# Reshaping a nanobody against a bacterial MarR family regulator

The starting design was a 122-residue nanobody that sat against its target using both its binding loops and one side of its framework. The target was a bacterial EPS-associated transcriptional regulator of the MarR family.

Target sequence: MDQDTNLKLLRYLEAHPQVSQRELAEHLGVSLGKANYCLKALIDKGMVKARNFKNSDNKRSYLYLLTPKGIERKASITVSFLQRKMEEYEHLKHEIAQLQQEVAENGANDEQAGGPKA

Starting nanobody: QVQLQESGGGLVQPGGSLTLSCAASGYTSGIYLMGWFRQAPGKENEGVAAINTGTGVATYADSVKGRFTISRDNAKDTVYLRMNSLKPEDTAIYYCASFVYDADEDDVYDYWGQGTQVTVSS

In silico complex, binder last:
């Protein structure tokens, strides 16, 4: 189970502790069985606890609550994910700048106006 | 043994604002998370916002991001939910909840208030 899926699941549960496993599968874009597996893994690691929702005597559902360990794990993965995305952004920014320079150099015989500023 | 006292509910016009408060008493030193849940008529309960009592980090349901703010009074065991730009869809009973983690039993104990009604209508 990759860390990106763990992060998505932890973030969604934190905002939607009352979610059904079907809704979770839809949010993650995975099968119901995969969602169940991922959720169970987090529960087994002590990052999530399932509790009966405080409610009346019908329409009860589980709450999937992040424990302090789960909250800490989410924060750690979030830092790592942000770092990867910032690196990807810088790589893409550099590639765009190189392509813009190539277009400008190849346009020696054209009226190419308004090249974007990098 | 945590008791929660909610206040601040009421009737407000669409686009208006309300602030809910929730004061905790009893075994408050064990609380790691406090938050707000709501239940609209005929709908399932949903989480609205929560705040970590140690770090102060807040989380929000997608439906309220940018409109609602949860905060905590460090000198008191009280959390607030400032609700701006209220919509008819926000009409619900709002429940305060607090959560205590017992590392020895590896379990979470939940404590709930009685709820306060928020109604958004013209």
């Amino acid at each position: 189970m990759d860390q990106d899926t763990n992060l998505k699941l932890l973030r969604y549960l934190e905002a939607h502790p009352q979610v059904s496993q079907r809704e979770l599968a839809e949010h993650l874009g995975v099968s119901l069985g995969k969602a169940n597996y991922c959720l169970k893994a987090l529960i087994d690691k002590g990052m999530v606890k399932a509790r009966n929702f405080k409610n009346s005597d019908n329409k009860r559902s589980y709450l999937y609550l992040l424990t302090p360990k789960g909250i800490e794990r989410k924060a750690s993965i979030t830092v790592s994910f942000l770092q990867r995305k910032m690196e990807e952004y810088e790589h893409l920014k550099h590639e765009i700048a190189q392509l813009q320079q190539e277009v400008a150099e190849n346009g020696a015989n054209d009226e190419q106006a308004g090249g974007p500023k990098a | 043994q945590v008791q929660l006292q909610e206040s601040g509910g009421g009737l407000v016009q669409p686009g208006g604002s309300l602030t809910l408060s929730c004061a905790a008493s009893g075994y408050t030193s064990g609380i790691y998370l406090m938050g707000w849940f709501r239940q609209a008529p005929g709908k399932e309960n949903e989480g609205v916002a929560a705040i970590n009592t140690g770090t102060g980090v807040a989380t929000y349901a997608d439906s309220v991001k940018g409109r609602f703010t949860i905060s905590r009074d460090n000198a008191k065991d009280t959390v607030y939910l400032r609700m701006n730009s209220l919509k008819p869809e926000d009409t619900a009973i709002y429940y305060c909840a607090s959560f205590v983690y017992d590392a020895d039993e590896d379990d979470v104990y939940d404590y709930w208030g009685q709820g306060t009604q928020v109604t958004v209508s013209s």

All structures and binding outcomes here were computed, not measured. Numbering is sequential along each chain and follows no antibody scheme.

The nanobody's third loop, CDR3, lay along the target's strands. Its D106 formed a salt bridge with target K49, while D107 and D110 paired with target R51. Backbone hydrogen bonds linked D106 to K49 and V108 to R51. Nearby, binder F99 rested on target L65, and binder Y32 and Y101 covered target T67 and P68. Framework residues F37, N45 and W112 extended the interface over target P17, F53, K54 and L63.

## Step 1: N52V and D106E

Modelling N52V with D106E suggested much poorer binding than the starting design. Binder N52, in CDR2, had only grazed target I71, while D106 held target K49. Glutamate keeps the charge but reaches farther, and valine replaces a polar amide with a branched hydrocarbon. The variant could not be placed reliably on the target, leaving the cause open.

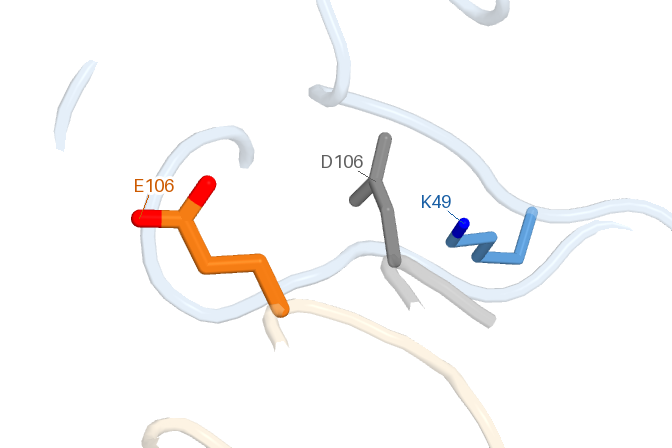
D106E beside target K49, with the old side chain in gray, the new one in orange and the target in blue. Only one of the repeated predictions is pictured each time, with dashes for its possible hydrogen bonds; the discussion ignores those that don't recur across predictions.

## Step 2: F99M and D107Y

One would expect the F99M/D107Y variant to bind far more weakly than the starting design. The swaps removed the ring resting on target L65 and one of the acids paired with target R51. Either loss could have mattered, and no dependable pose emerged to show what the replacements did.

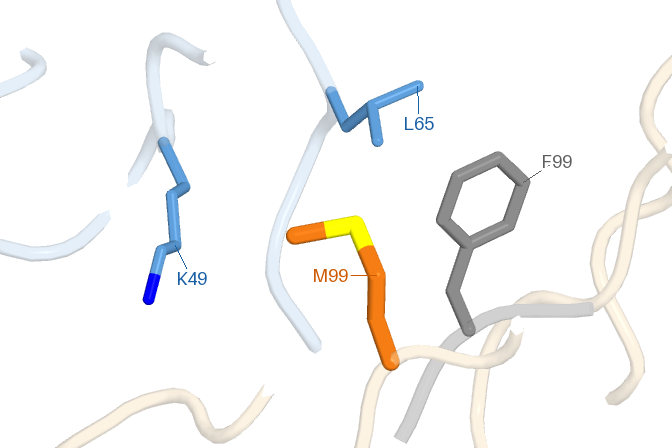
F99M with target K49 and L65.

## Step 3: D104E and Y109K

Together, D104E and Y109K were expected to improve binding, and this variant became the current lead. The contacts did not explain the gain. Binder position 104 had no lasting contact with either acid in place, and position 109 merely brushed target R51 before and after.

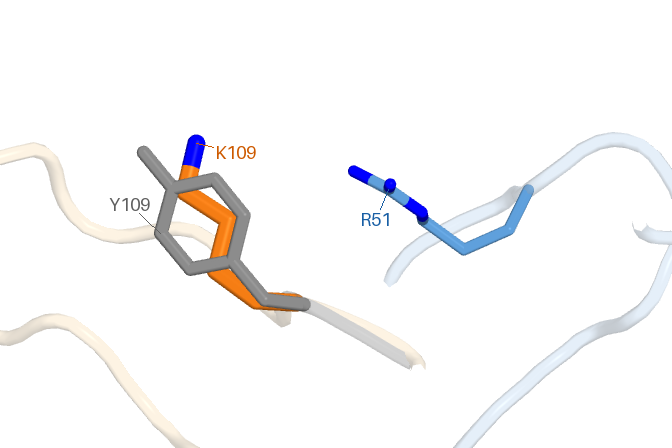
Y109K beside target R51.

## Step 4: N52Q and D106S

In the N52Q/D106S variant, predicted binding was stronger than in the current lead, so both swaps were carried forward. Glutamine, one carbon longer than asparagine, settled against target I71. Binder S106 gave up the salt bridge to target K49 but kept the backbone hydrogen bond. Elsewhere, binder F37 lost contact with target F53, and binder W112 with target K54.

The added reach at 52 may have outweighed those losses, though the swaps were not tried separately. An acid at 106 was evidently dispensable here.

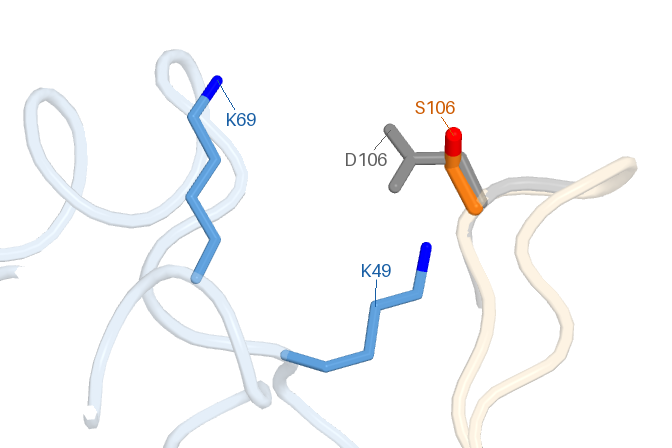
D106S with target K49 and K69.

## Step 5: D107E and D110N

With D107E and D110N, predicted binding was greatly diminished. In the current lead, binder D107 bridged to target K49 and R51, and binder D110 to R51. The variant had no reliable pose. Lengthening one acid while neutralizing the other plausibly upset this cluster of charges.

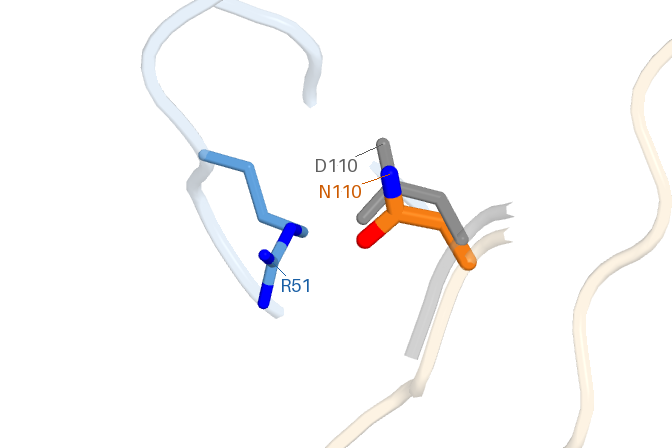
D110N near target R51, with the variant laid onto the earlier design's pose.

## Step 6: T59D and D107E

Modelling T59D with D107E suggested much poorer binding, with no convincing placement on the target. Binder T59, in CDR2, had rested against target E14, so aspartate there risked repulsion between two acids. Glutamate at 107 may also have been too long for the existing salt bridges.

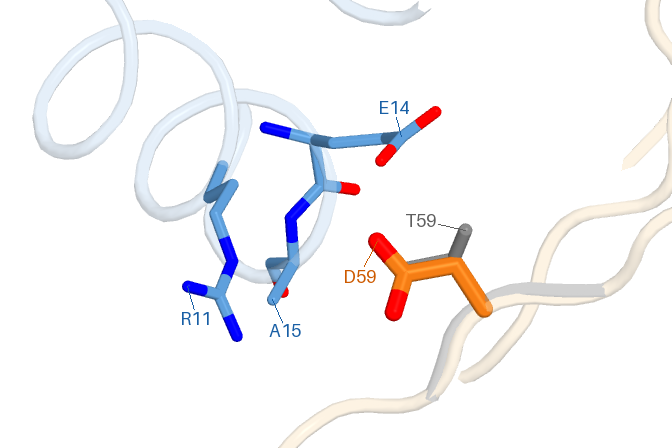
T59D with target R11, E14 and A15, the variant overlaid on the earlier pose.

## Step 7: T59P and S106Y

One would expect the T59P/S106Y variant to bind far more weakly than the current lead. Threonine had touched target E14, and serine had made a backbone hydrogen bond to target K49. Proline restricts the backbone and tyrosine needs much more room than serine, but without a trustworthy pose, both explanations remained guesses.

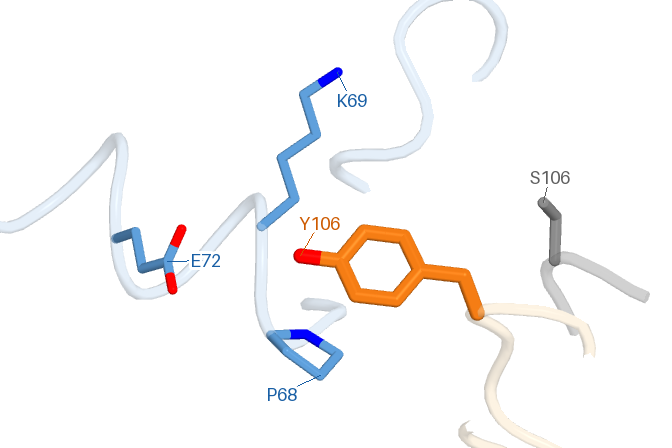
S106Y with target P68, K69 and E72.

## Step 8: Y101W and V108I

Y101W with V108I was expected to improve binding, and both joined the current lead. Tryptophan kept tyrosine's contacts with target T67 and P68 and also reached K49. Isoleucine retained valine's contact with K49 and its backbone hydrogen bond to target R51, while adding target L65. Binder W112 also regained target K54.

Both swaps added nonpolar surface while preserving the old contacts. That probably suited a patch formed partly by leucine and the hydrocarbon stem of lysine.

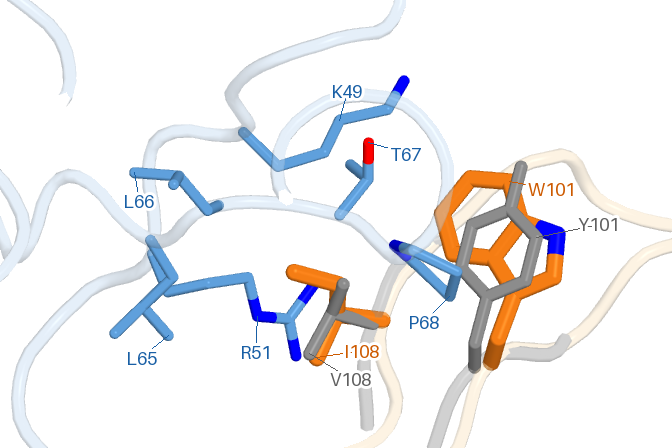
V108I and Y101W among target K49, R51, L65, T67 and P68.

## Step 9: D107A and I108R

In the D107A/I108R variant, predicted binding was far weaker than in the current lead, and the pose was uncertain. Alanine removed an acid paired with target R51. Arginine put a positive charge where isoleucine had nestled against target K49 and L65. Both changes seemed ill suited to this positively charged patch.

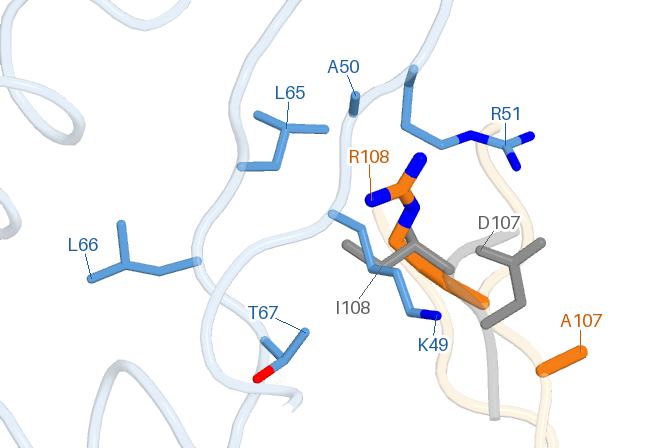
I108R and D107A near target K49, R51 and L65, the variant overlaid on the earlier pose.

## Step 10: Y32A and F99E

With Y32A and F99E, predicted binding fell sharply. Binder Y32, in CDR1, had hydrogen-bonded to the backbone of target L66 and covered T67, P68 and I71. Alanine held none of these contacts. The nanobody adopted a different pose, in which E99 still touched target L65 and formed a salt bridge with R51. That new charge pair apparently could not make up for what was lost with the two rings.

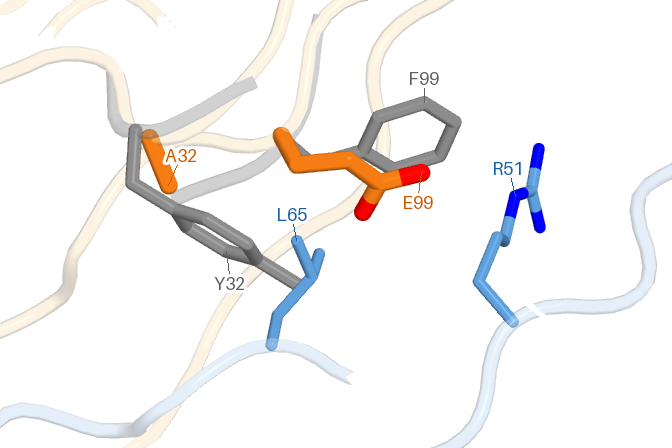
Y32A and F99E with target R51 and L65, the old binder laid onto the new pose.

## Step 11: T59Y and I108Y

Modelling T59Y with I108Y suggested much poorer binding. Binder Y59 left target E14 for H16, P17 and Q18. Binder Y108 kept target R51 and L65 and added a hydrogen bond to the L66 backbone, but lost K49.

The pose shifted, perhaps to accommodate the larger rings. Binder Y32 lost its own bond to target L66 and its contact with P68, binder F37 left target P17, and binder D62 came close to the similarly charged target E23. New contacts seemed to come at the expense of established ones.

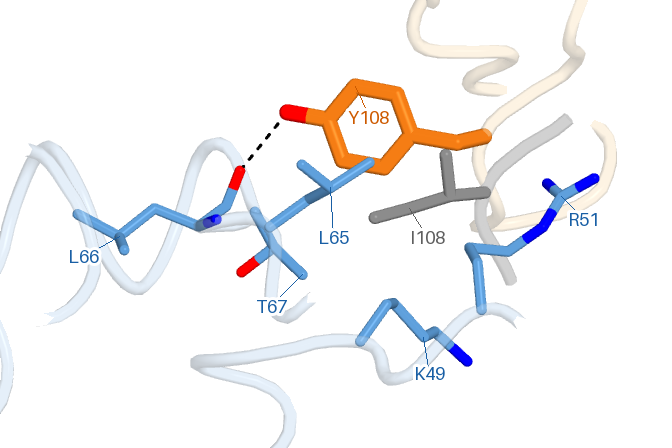
I108Y among target K49, R51, L65, L66 and T67.

## Step 12: T59N and W101D

One would expect the T59N/W101D variant to bind far more weakly than the current lead. Asparagine changed the residue facing target E14, while aspartate replaced the broad ring covering target K49, T67 and P68. No reliable pose was found. Losing that cover was a plausible cause, even with a lysine nearby for the acid to pair with.

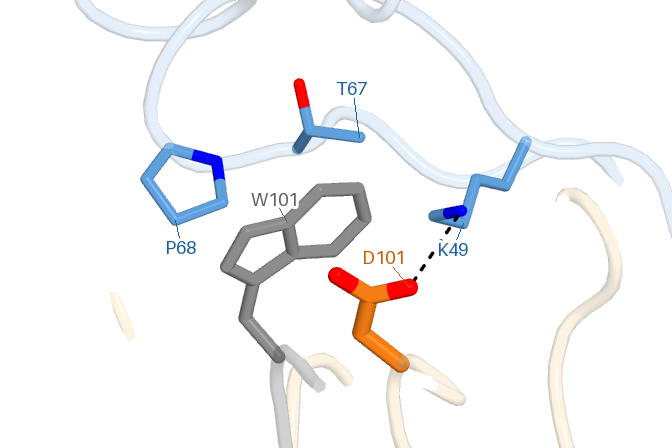
W101D with target K49, T67 and P68.

## Step 13: Q52N and I108V

Q52N with I108V, both returns to starting residues, was expected to weaken binding. Asparagine once again only skimmed target I71, and valine no longer reached target L65. Binder W101 also lost target K49. Each side chain was just one carbon shorter, suggesting that reach mattered at one or both sites.

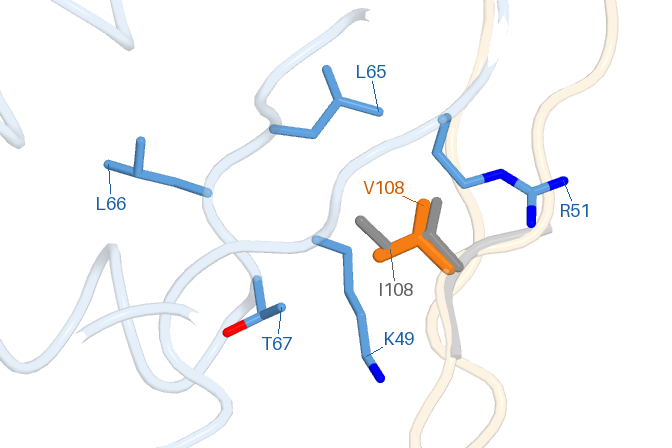
I108V among target K49, R51, L65, L66 and T67.

## Step 14: I108Y and D110E

In the I108Y/D110E variant, predicted binding was weaker than in the current lead. Binder E110 preserved the salt bridge to target R51. Binder Y108 still lay against target K49 and L65, but traded its backbone hydrogen bond to R51 for a bond to the L66 backbone.

As in step 11, the pose shifted. Despite some new contacts elsewhere, binder Y32 lost target P68 and I71, and binder F37 lost target P17. The recurrence suggested that tyrosine at 108 was too bulky for the original fit.

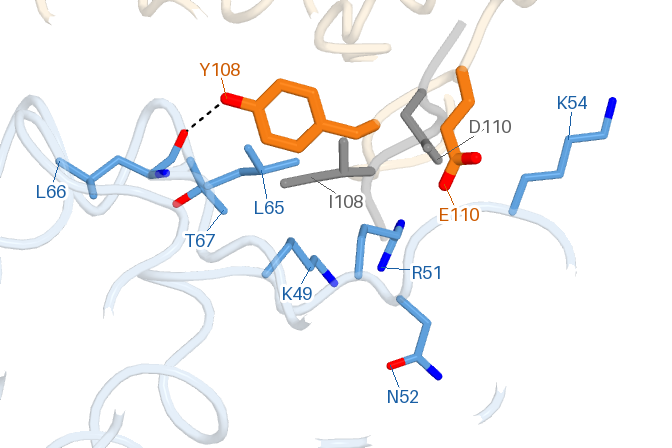
I108Y and D110E with target K49, R51, K54, L65 and L66.

## Step 15: Y32H and Q52N

With Y32H and Q52N, predicted binding was greatly diminished, and the nanobody could not be positioned with confidence. Histidine is shorter than tyrosine and may have failed to reach the backbone of target L66. Both original residues had also touched target I71, so shrinking them together may have loosened the hold on that helix.

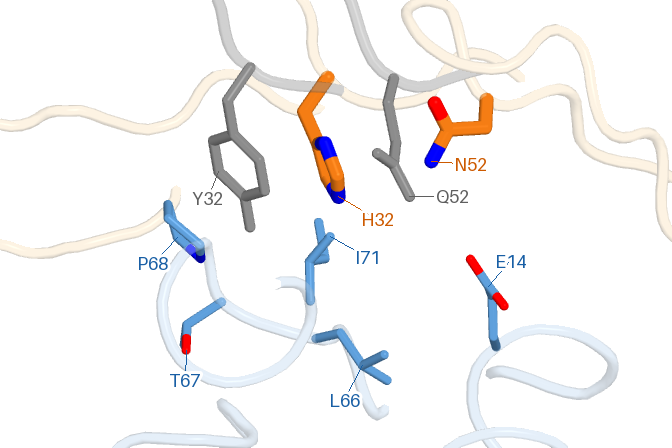
Y32H and Q52N with target E14, L66, T67, P68 and I71.

## Step 16: T59R and D107Y

Modelling T59R with D107Y suggested much poorer binding. Arginine might in principle pair with target E14, which threonine had touched, but no credible pose supported that. Tyrosine removed a salt bridge to target R51, as in step 2, making the lost aspartate a recurring suspect.

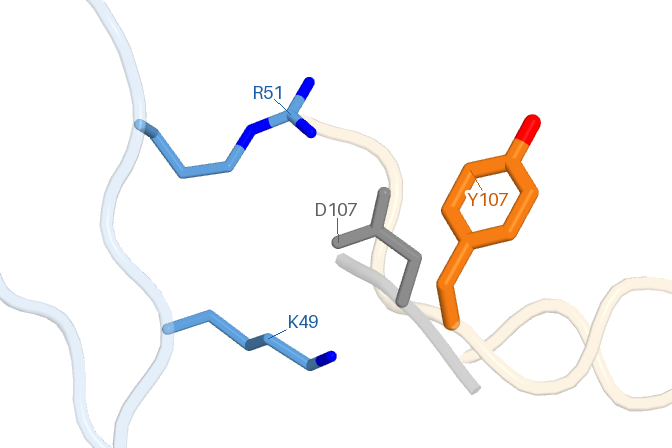
D107Y near target K49 and R51, the variant overlaid on the earlier pose.

## Step 17: W101F and I108F

One would expect the W101F/I108F variant to bind far more weakly than the current lead. Binder F101 kept target T67 and P68 but lost K49, while binder F108 kept isoleucine's contacts and added target L66 and T67.

A few contacts appeared elsewhere, but binder Y32, F37 and E46 lost target P68, P17 and Q18, respectively. The first two losses had also accompanied both tyrosine variants at 108, hinting that a ring there disturbed the wider interface.

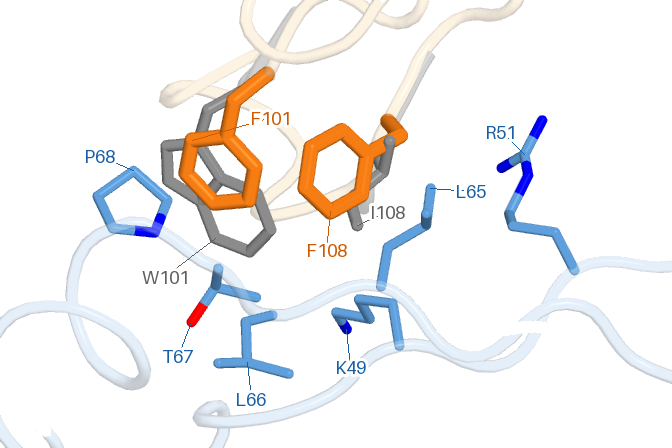
I108F and W101F among target K49, R51, L65, L66, T67 and P68.

## Step 18: Q52L and W101N

Q52L with W101N was expected to weaken binding greatly. The nanobody took a different pose, with its L52 against target P17 instead of I71. Binder N101 touched only target P68, having lost K49 and T67. A small amide probably could not stand in for tryptophan's broad face, though leucine may have contributed to the move.

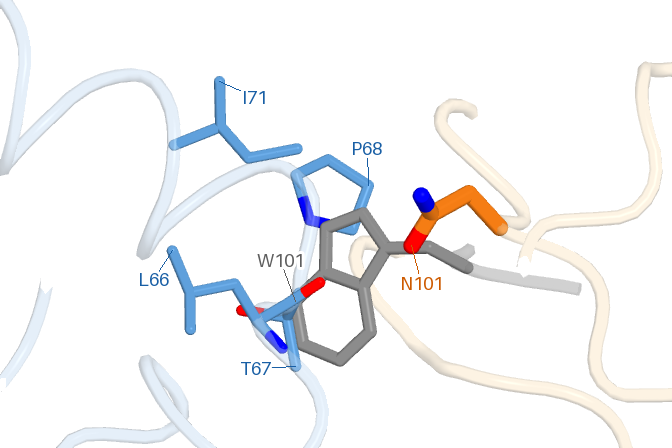
W101N with target L66, T67, P68 and I71, the old binder laid onto the new pose.

## The final design and what this target wants

The best design was the lead from step 8, carrying N52Q, Y101W, D104E, D106S, V108I and Y109K. It was predicted to bind far better than the start, with moderate confidence in the modelled interface.

Final nanobody: QVQLQESGGGLVQPGGSLTLSCAASGYTSGIYLMGWFRQAPGKENEGVAAIQTGTGVATYADSVKGRFTISRDNAKDTVYLRMNSLKPEDTAIYYCASFVWDAEESDIKDYWGQGTQVTVSS

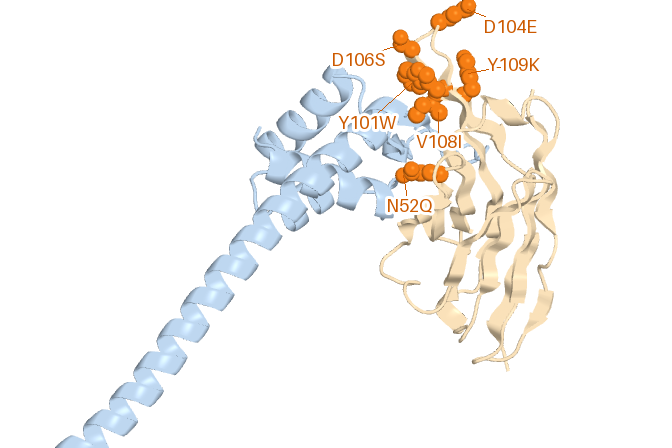
The whole final complex, with the target in pale blue, the binder in pale orange and side chains that differ from the start as orange spheres.

Because swaps always came in pairs, preferences at single positions are inferences. The predictions favored acids facing target R51, with aspartate at binder positions 107 and 110. Every variant that replaced D107 fared far worse, even with glutamate. Position 106 could do without its charge, as serine kept the backbone bond to target K49.

Over the target's stretch from L65 to I71, the predictions favored aromatic cover from binder Y32, F99 and W101, along with the modest extra reach of Q52 and I108. Threonine remained the preferred residue at 59, beside target E14. Framework residues F37, Y95 and W112 completed the interface around target F53.

The predictions disfavored shrinking those loop aromatics, placing a ring or a positive charge at 108, and gaining new contacts at the cost of those made by binder Y32 and F37. They leaned instead toward small extensions that added packing while keeping the existing hydrogen bonds in place.